# Side-chain swaps in a minibinder against an LpdD-like protein

Target, the LpdD-like chaperone-like domain-containing protein of Liquorilactobacillus mali: MQLHFTTSETSAGYTITAKVTLINRDLMIVVTGGDFDHIGAITTIASNMQLQTIRFPSHDGRLHQDHYISERIASGLKEILPGNCVVSAGVHVNQISKHQIAAAVPMAVQLARRIKDWLQHQPLPTVQPQYYQGAQHPQ

Starting minibinder, 64 residues: NLAELSPEQFYRLLDELIEIMVSEFKKKGIPFDPDDPEEWSQIRKDAIPLMEYMFNNPNFSAEQ

In silico complex, binder last:
Amino acid sequence: MQLHFTTSETSAGYTITAKVTLINRDLMIVVTGGDFDHIGAITTIASNMQLQTIRFPSHDGRLHQDHYISERIASGLKEILPGNCVVSAGVHVNQISKHQIAAAVPMAVQLARRIKDWLQHQPLPTVQPQYYQGAQHPQ
Amino acid sequence: NLAELSPEQFYRLLDELIEIMVSEFKKKGIPFDPDDPEEWSQIRKDAIPLMEYMFNNPNFSAEQ
């Protein structure tokens, strides 16, 4: 069982990297890249739940817009998630160009595809919680 | 500022973003069926927020 997976995509002169941690059946995904790593947005998702996103303020008081990365990756994984998933994204490119902005979506799609492929090859835990019955006591 | 674009400038920039995205999908081997209306619907859904990103980002100018 591989509990950690790292994958990167490069386009338009910059790289974004997804670091994935498998926690039992749940996923923690951290996406960073460009010139300055940070946490700009967090998206949460699980089976039978809608995406929820929190955007953090930047130093100038505006909200970070990394949510289009975190949401795109979360949406790409939703149908095959074995549990809960958290995706954080923080990508900053100094003086970002139009091409660099547009390239972020194909990179996010490809990262999601690689995470999906990796996850589908993981042997997931099948142990269920045990509960006490009636008059029984734990040993 | 996005509100300062004429409709012509807005759609020209949107089309440019879509062209870049389609080119990047092809380079990465991501399937994209140009005859499928749902593929175009999804790419437009992806591109419109990027328009908002460009004009709300102090690190970008529309005249690049």

The site centered on the target helix running through Lys98, Ile101, Val105, Pro106 and Arg113. Around it lay the target's strand residues Glu9 to Ser11, helical Tyr68 and Arg72, and loops carrying Arg62, Gln65 and Val93 to Ser97. The binder covered this surface with two helices and the loops following them.

All structures and binding changes here were predicted by a computer model of each variant's interface, and none was measured. Each step was made on, and compared with, the working design, meaning the best one so far.

## 1. Positions 25 and 58

Tryptophan was put in place of the binder's Phe25, and glutamine in place of Pro58. Phe25, in the first helix, had rested on target Pro106 and Val109, and Pro58, in the last loop, on target Arg62. The pair was predicted to be severely damaging and was dropped.

Trp25 kept both partners, but Gln58 had none, and binder Met21 lost its contact with target Pro106. The larger ring may have crowded its neighbors, or the loop may have needed proline's rigidity.

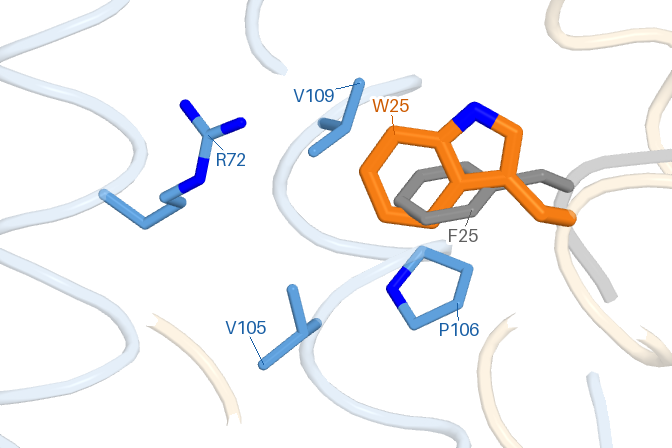
Tryptophan in place of Phe25 near target Pro106 and Val109, with the old side chain gray, the new one orange and target residues blue. The close-ups each come from a single predicted structure, whose polar contacts are dashed; only those that persist from model to model count as bonds in the text.

## 2. Position 57

Serine went in place of the binder's Asn57, a loop residue that only grazed target Gln65 and Ile96. The modelled interaction was essentially unchanged, so the working design stayed. Ser57 made no steady contact, suggesting that little depended on this side chain.

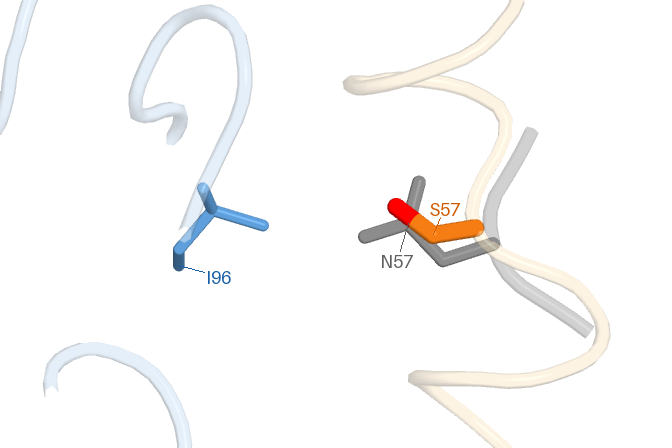
Serine in place of Asn57, shown with target Ile96.

## 3. Position 20

This step put proline in place of Ile20, which lay in the binder's first helix against target His99 and Ala102. The swap was computed to be unfavorable and was discarded.

Pro20 reached the same residues, but binder Leu13 and Leu17 came away from target Lys98, and Met21 from target Ala102. Proline lacks the amide hydrogen that a helix uses for hydrogen bonding, so it probably distorted this stretch.

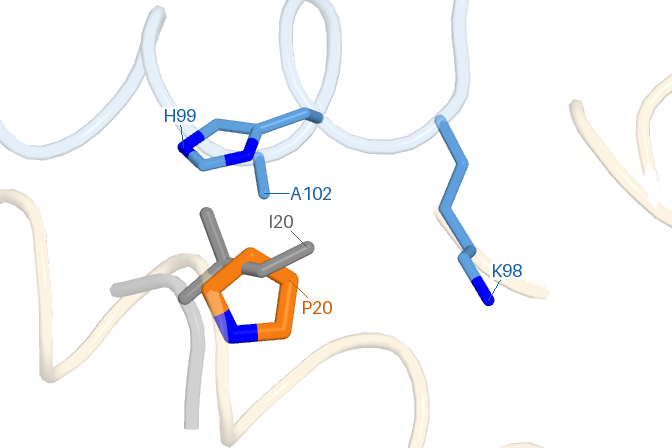
Proline in place of Ile20, beside target Lys98, His99 and Ala102.

## 4. Position 31

Aspartate was tried in place of Pro31, which brushed target Arg113 from the loop between the binder's helices. It was predicted to be tolerated, without benefit, and was not kept. Despite their opposite charges, Asp31 formed no salt bridge with that arginine, perhaps because it lay too far away.

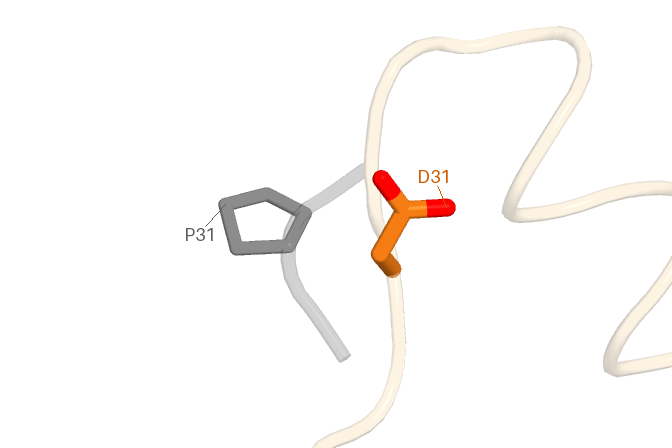
Aspartate in place of Pro31, with the old binder laid onto the new pose and no target residue close enough to draw.

## 5. Positions 28 and 46

The binder received glutamate in place of Lys28 and arginine in place of Asp46. Lys28, in the first helix, had formed a salt bridge with target Glu9, hydrogen-bonded to Ser11 and the Thr10 backbone, and lain along Pro106 and Met107. Asp46, in the second, had formed a salt bridge with target Arg72 and touched Val105. The modelled interaction got much weaker, and both swaps were rejected.

Glu28 now sat near target Glu9, and Arg46 near target Arg72. Replacing attraction with like-charge repulsion was the likely cause, although each swap's share was unknown.

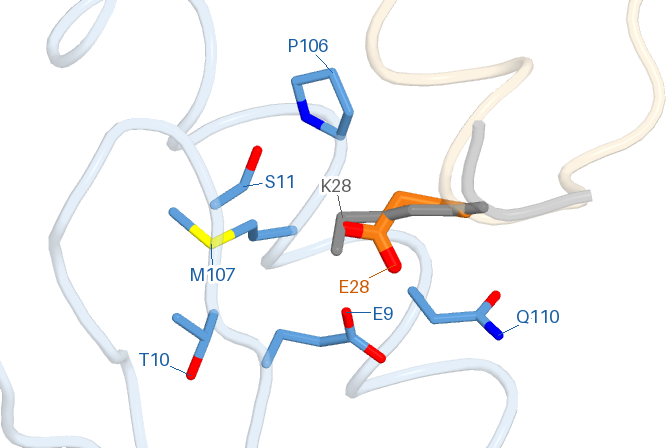
Glutamate in place of Lys28, among target Glu9, Ser11, Pro106 and Gln110.

## 6. Position 50

Histidine was placed in the binder's second helix in place of Leu50, which had nestled against target Tyr68, Ile101 and Val105. Predicted to be damaging, it was set aside. Of those partners, His50 retained only Ile101. A flat, polar ring presumably filled this hydrophobic patch less well than branched leucine.

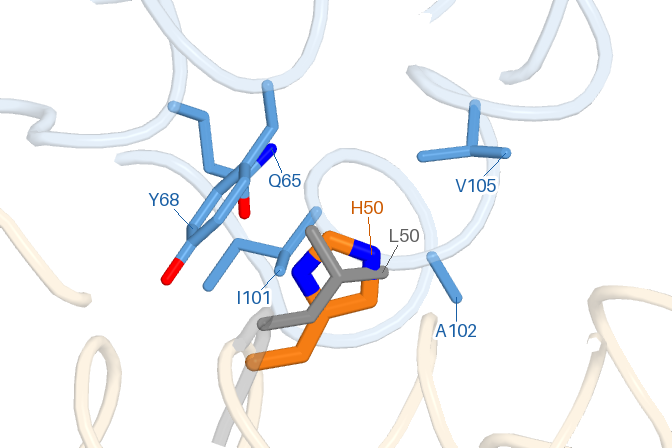
Histidine in place of Leu50, facing target Tyr68, Ile101 and Val105.

## 7. Position 42

Here tyrosine stood in place of Gln42, a residue of the binder's second helix in marginal contact with target Arg72. The result was computed to be unfavorable, and glutamine remained. Tyr42 found no steady partner, and a backbone hydrogen bond between binder Lys28 and target Gln110 disappeared. These contacts offered no clear explanation.

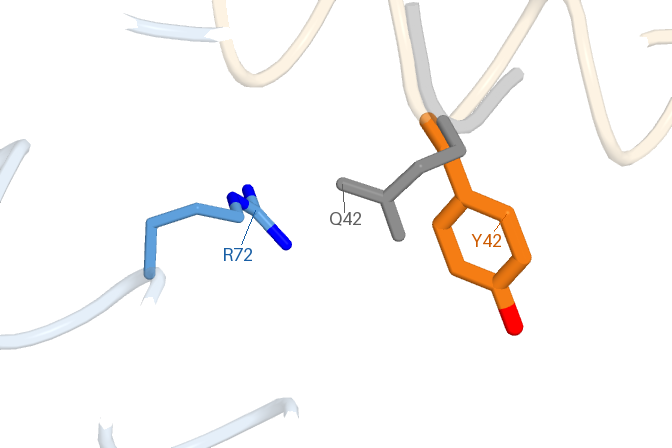
Tyrosine in place of Gln42, shown with target Arg72.

## 8. Positions 53 and 56

Glutamine went in place of both Tyr53 and Asn56 in the binder's second helix. Tyr53 had leaned on target Gln65, Tyr68 and Ile101, while Asn56 had skimmed target Arg62 and Gln65. The modelled interaction held about level, and neither swap was adopted.

Gln53 kept the old partners and added a hydrogen bond to target Tyr68, and Gln56 made a backbone hydrogen bond with target Arg62. However, binder Asn59 lost its hydrogen bonds to the backbone of target Val93 and Gln95. Gains and losses may have cancelled.

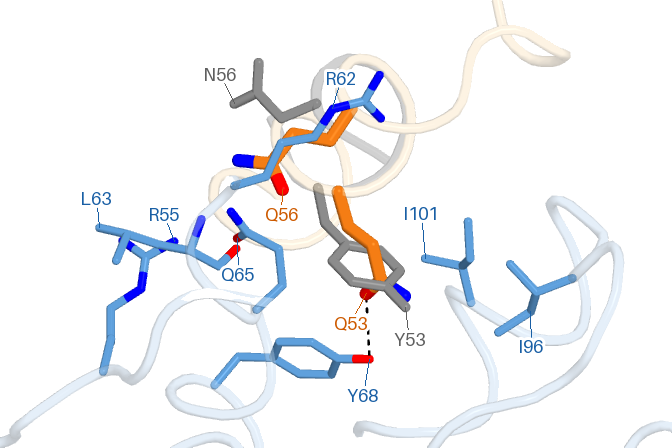
Glutamine in place of Tyr53 and Asn56, near target Arg62, Gln65, Tyr68 and Ile101.

## 9. Position 31

Valine was introduced in place of the binder's Pro31, at the fringe of target Arg113. The computed effect was neutral, and proline stayed. Like aspartate, valine made no steady contact, so this position seemed to contribute little directly.

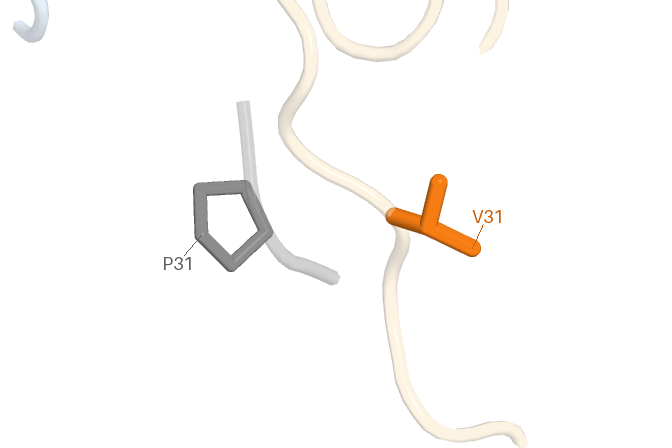
Valine in place of Pro31, with the old binder superposed on the new pose and no target residue near enough to show.

## 10. Positions 42 and 46

This step combined methionine in place of the binder's Gln42 with serine in place of Asp46. The former had been at the edge of target Arg72, and the latter salt-bridged to it. Together they were predicted to be damaging and were not carried forward.

Met42 lay against the arginine and Ser46 hydrogen-bonded to it, but the salt bridge was gone. Neutral contacts may have been a poor substitute for the charge pair, though methionine could also have contributed to the loss.

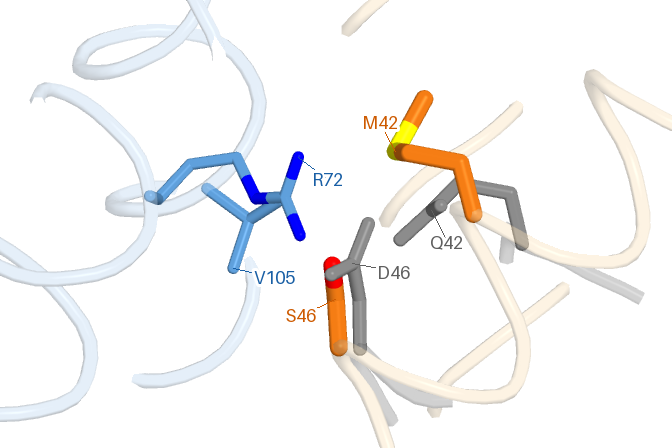
Serine in place of Asp46 and methionine in place of Gln42, with target Arg72 and Val105.

## 11. Positions 24 and 60

Lysine was set in place of the binder's Glu24, and valine in place of Phe60. Glu24, in the first helix, had hydrogen-bonded to target Ser11 and His99. Phe60, in the last loop, had covered target Ile96, Ser97, Lys98 and Ile101. The modelled interaction weakened, and the pair was dropped.

Lys24 still touched target Ala103 and Pro106 but made neither hydrogen bond, and the smaller Val60 reached only target Ile101. Either loss could have accounted for the result.

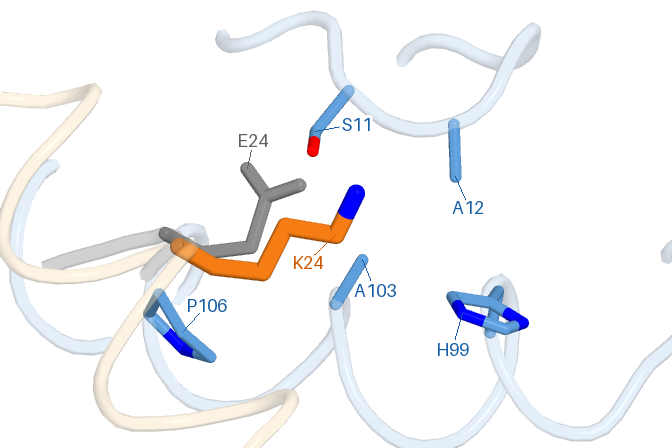
Lysine in place of Glu24, near target Ser11, His99, Ala103 and Pro106.

## 12. Position 54

Tyrosine was tested in place of Met54, which met target Lys98 and Ile101 from the binder's second helix. The swap was computed to be unfavorable, so methionine was retained.

Tyr54 kept both contacts, but binder Pro58 left target Arg62, and Asn59 lost its hydrogen bond to the target's Val93 backbone. The stiff ring may have displaced the adjoining binder loop.

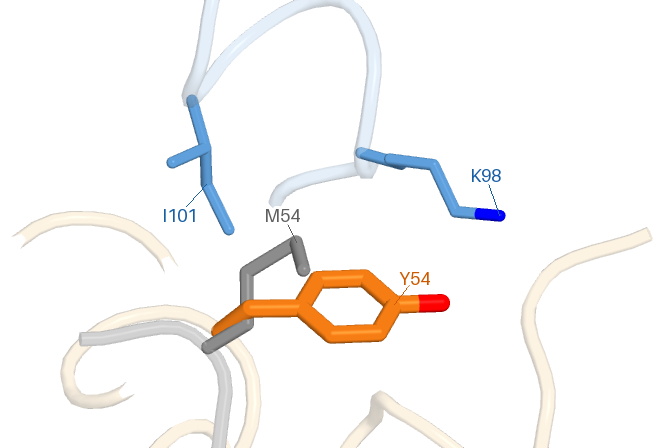
Tyrosine in place of Met54, against target Lys98 and Ile101.

## 13. Position 28

Histidine went in place of the binder's Lys28, which had spanned the target's Glu9 to Ser11 strand and its Pro106 and Met107. With this swap the modelled interaction got weaker, and it was discarded.

His28 touched and hydrogen-bonded to target Glu9 but lost the other partners. Its ring apparently replaced neither lysine's charge nor the nonpolar contact that lysine's carbon chain made with the target helix.

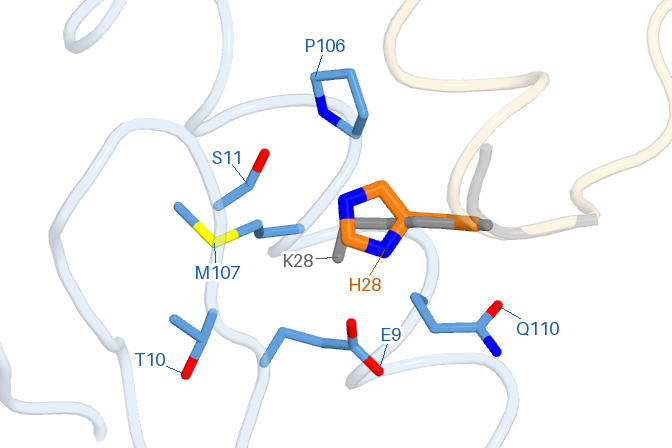
Histidine in place of Lys28, with target Glu9, Ser11, Pro106 and Met107.

## 14. Position 14

Arginine was put in place of Leu14, a residue of the binder's first helix with no steady target contact. The swap was predicted to be advantageous and entered the working design.

Arg14 had no steady contact either. Elsewhere, binder Pro49 gained contact with target Tyr68, Tyr53 with target Ile96, and Asn59 with target His92. A small shift in how the binder sat was possible, but the contacts did not establish a cause.

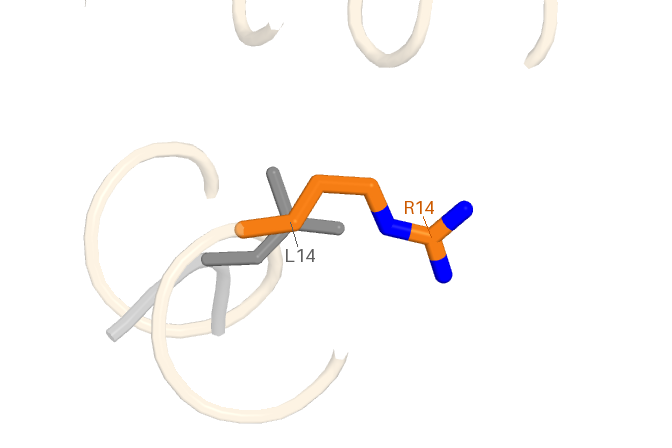
Arginine in place of Leu14, with no target residue close enough to be drawn.

## 15. Positions 31 and 46

On the Arg14 design, glycine went in place of Pro31 and leucine in place of Asp46. Pro31 had scarcely reached target Arg113, whereas Asp46 had paired with target Arg72 and touched Val105. The combination was computed to be strongly unfavorable and was rejected.

Gly31 had no steady partner, and Leu46 rested on target Arg72 with no salt bridge or Val105 contact. Since earlier swaps at position 31 were tolerated, the lost aspartate was the likelier cause, but glycine might also have loosened the loop.

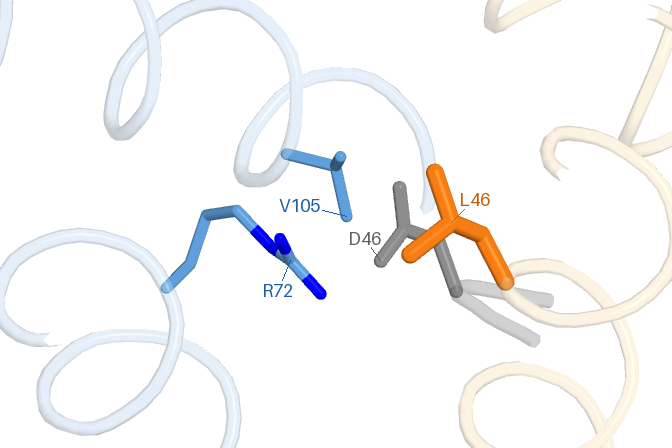
Leucine in place of Asp46, beside target Arg72 and Val105.

## 16. Positions 28 and 60

The binder was given leucine in place of Lys28 and tyrosine in place of Phe60. Lys28 had made polar bonds to target Glu9, Thr10 and Ser11 while lying on Pro106 and Met107. Phe60 had spread over target Ile96 to Lys98 and Ile101. The modelled interaction got stronger, and both swaps joined Arg14 in the working design.

Leu28 gave up the bonds to the strand, yet packed against target Glu9, Pro106 and Met107 and kept a backbone hydrogen bond with Gln110. Tyr60 preserved all of phenylalanine's contacts. Glutamate and histidine at position 28 had both lost target Pro106 and Met107, so nonpolar contact there may have mattered more than the salt bridge. Neither swap was tested alone, leaving the credit shared.

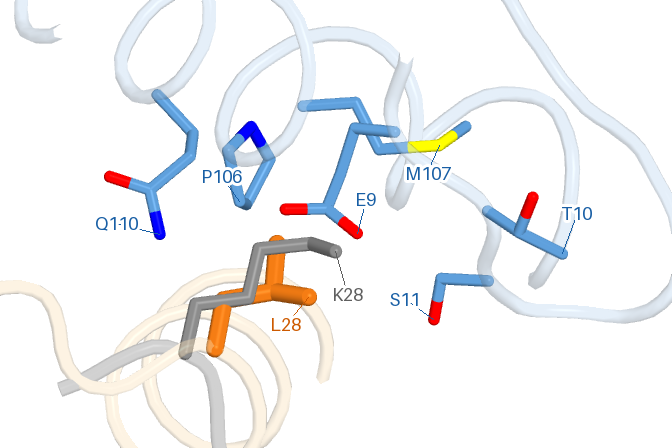
Leucine in place of Lys28, among target Glu9, Pro106, Met107 and Gln110.

## 17. Position 30

Valine was tried in place of Ile30, a binder loop residue touching target Pro106, Val109, Gln110 and Arg113. It was predicted to be tolerated but no better, so isoleucine stayed. The shorter Val30 reached only target Gln110, while binder Pro31 settled against target Arg113, possibly compensating.

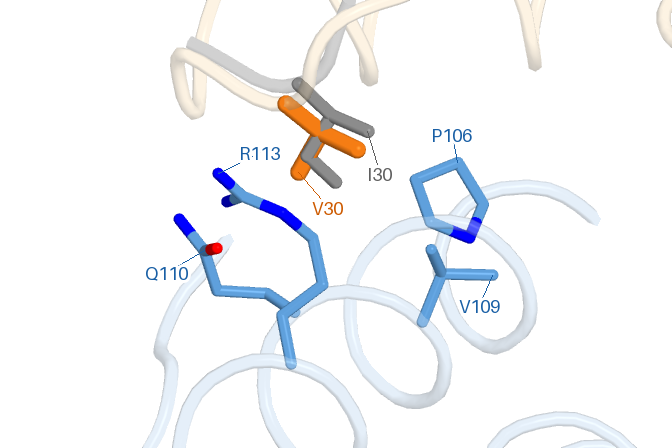
Valine in place of Ile30, near target Pro106, Val109, Gln110 and Arg113.

## The final design and the target's preferences

The best design came from step 16 and differed from the start by Arg14, Leu28 and Tyr60. It was computed to be more favorable than the starting binder, with a confidently predicted interface.

Final sequence: NLAELSPEQFYRLRDELIEIMVSEFKKLGIPFDPDDPEEWSQIRKDAIPLMEYMFNNPNYSAEQ

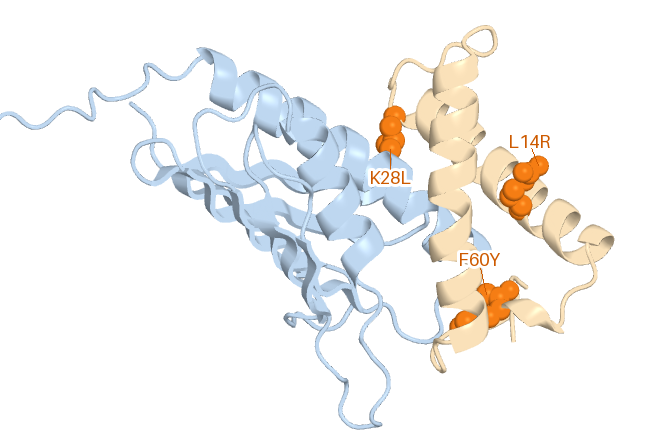
The whole final complex, with the target pale blue, the binder pale orange and the side chains that differ from the start as orange spheres.

The predictions favored nonpolar side chains along the target helix from Lys98 to Val109, supplied by binder Ile20, Met21, Phe25 and Leu50. Leu50 also reached target Tyr68 and did better than histidine. At binder position 28, the favored residues were lysine and leucine, both able to lie on target Pro106 and Met107. At position 60 they were aromatics covering target Ile96 to Lys98 and Ile101. Arginine was preferred to leucine at position 14, for reasons that remained unclear.

Around this core, the predictions favored acidic binder residues, with Asp46 opposite target Arg72 and Glu24 opposite target Ser11 and His99, although these were only ever changed alongside other swaps. Binder Glu16 paired with target Lys98 and was never varied. Binder positions 30, 31 and 57 allowed some variation, as did 53 and 56 when changed together.

The models argued against like charges facing target Glu9 and Arg72, proline in the middle of the binder's first helix, histidine at binder position 28 or 50, and tyrosine at position 42 or 54.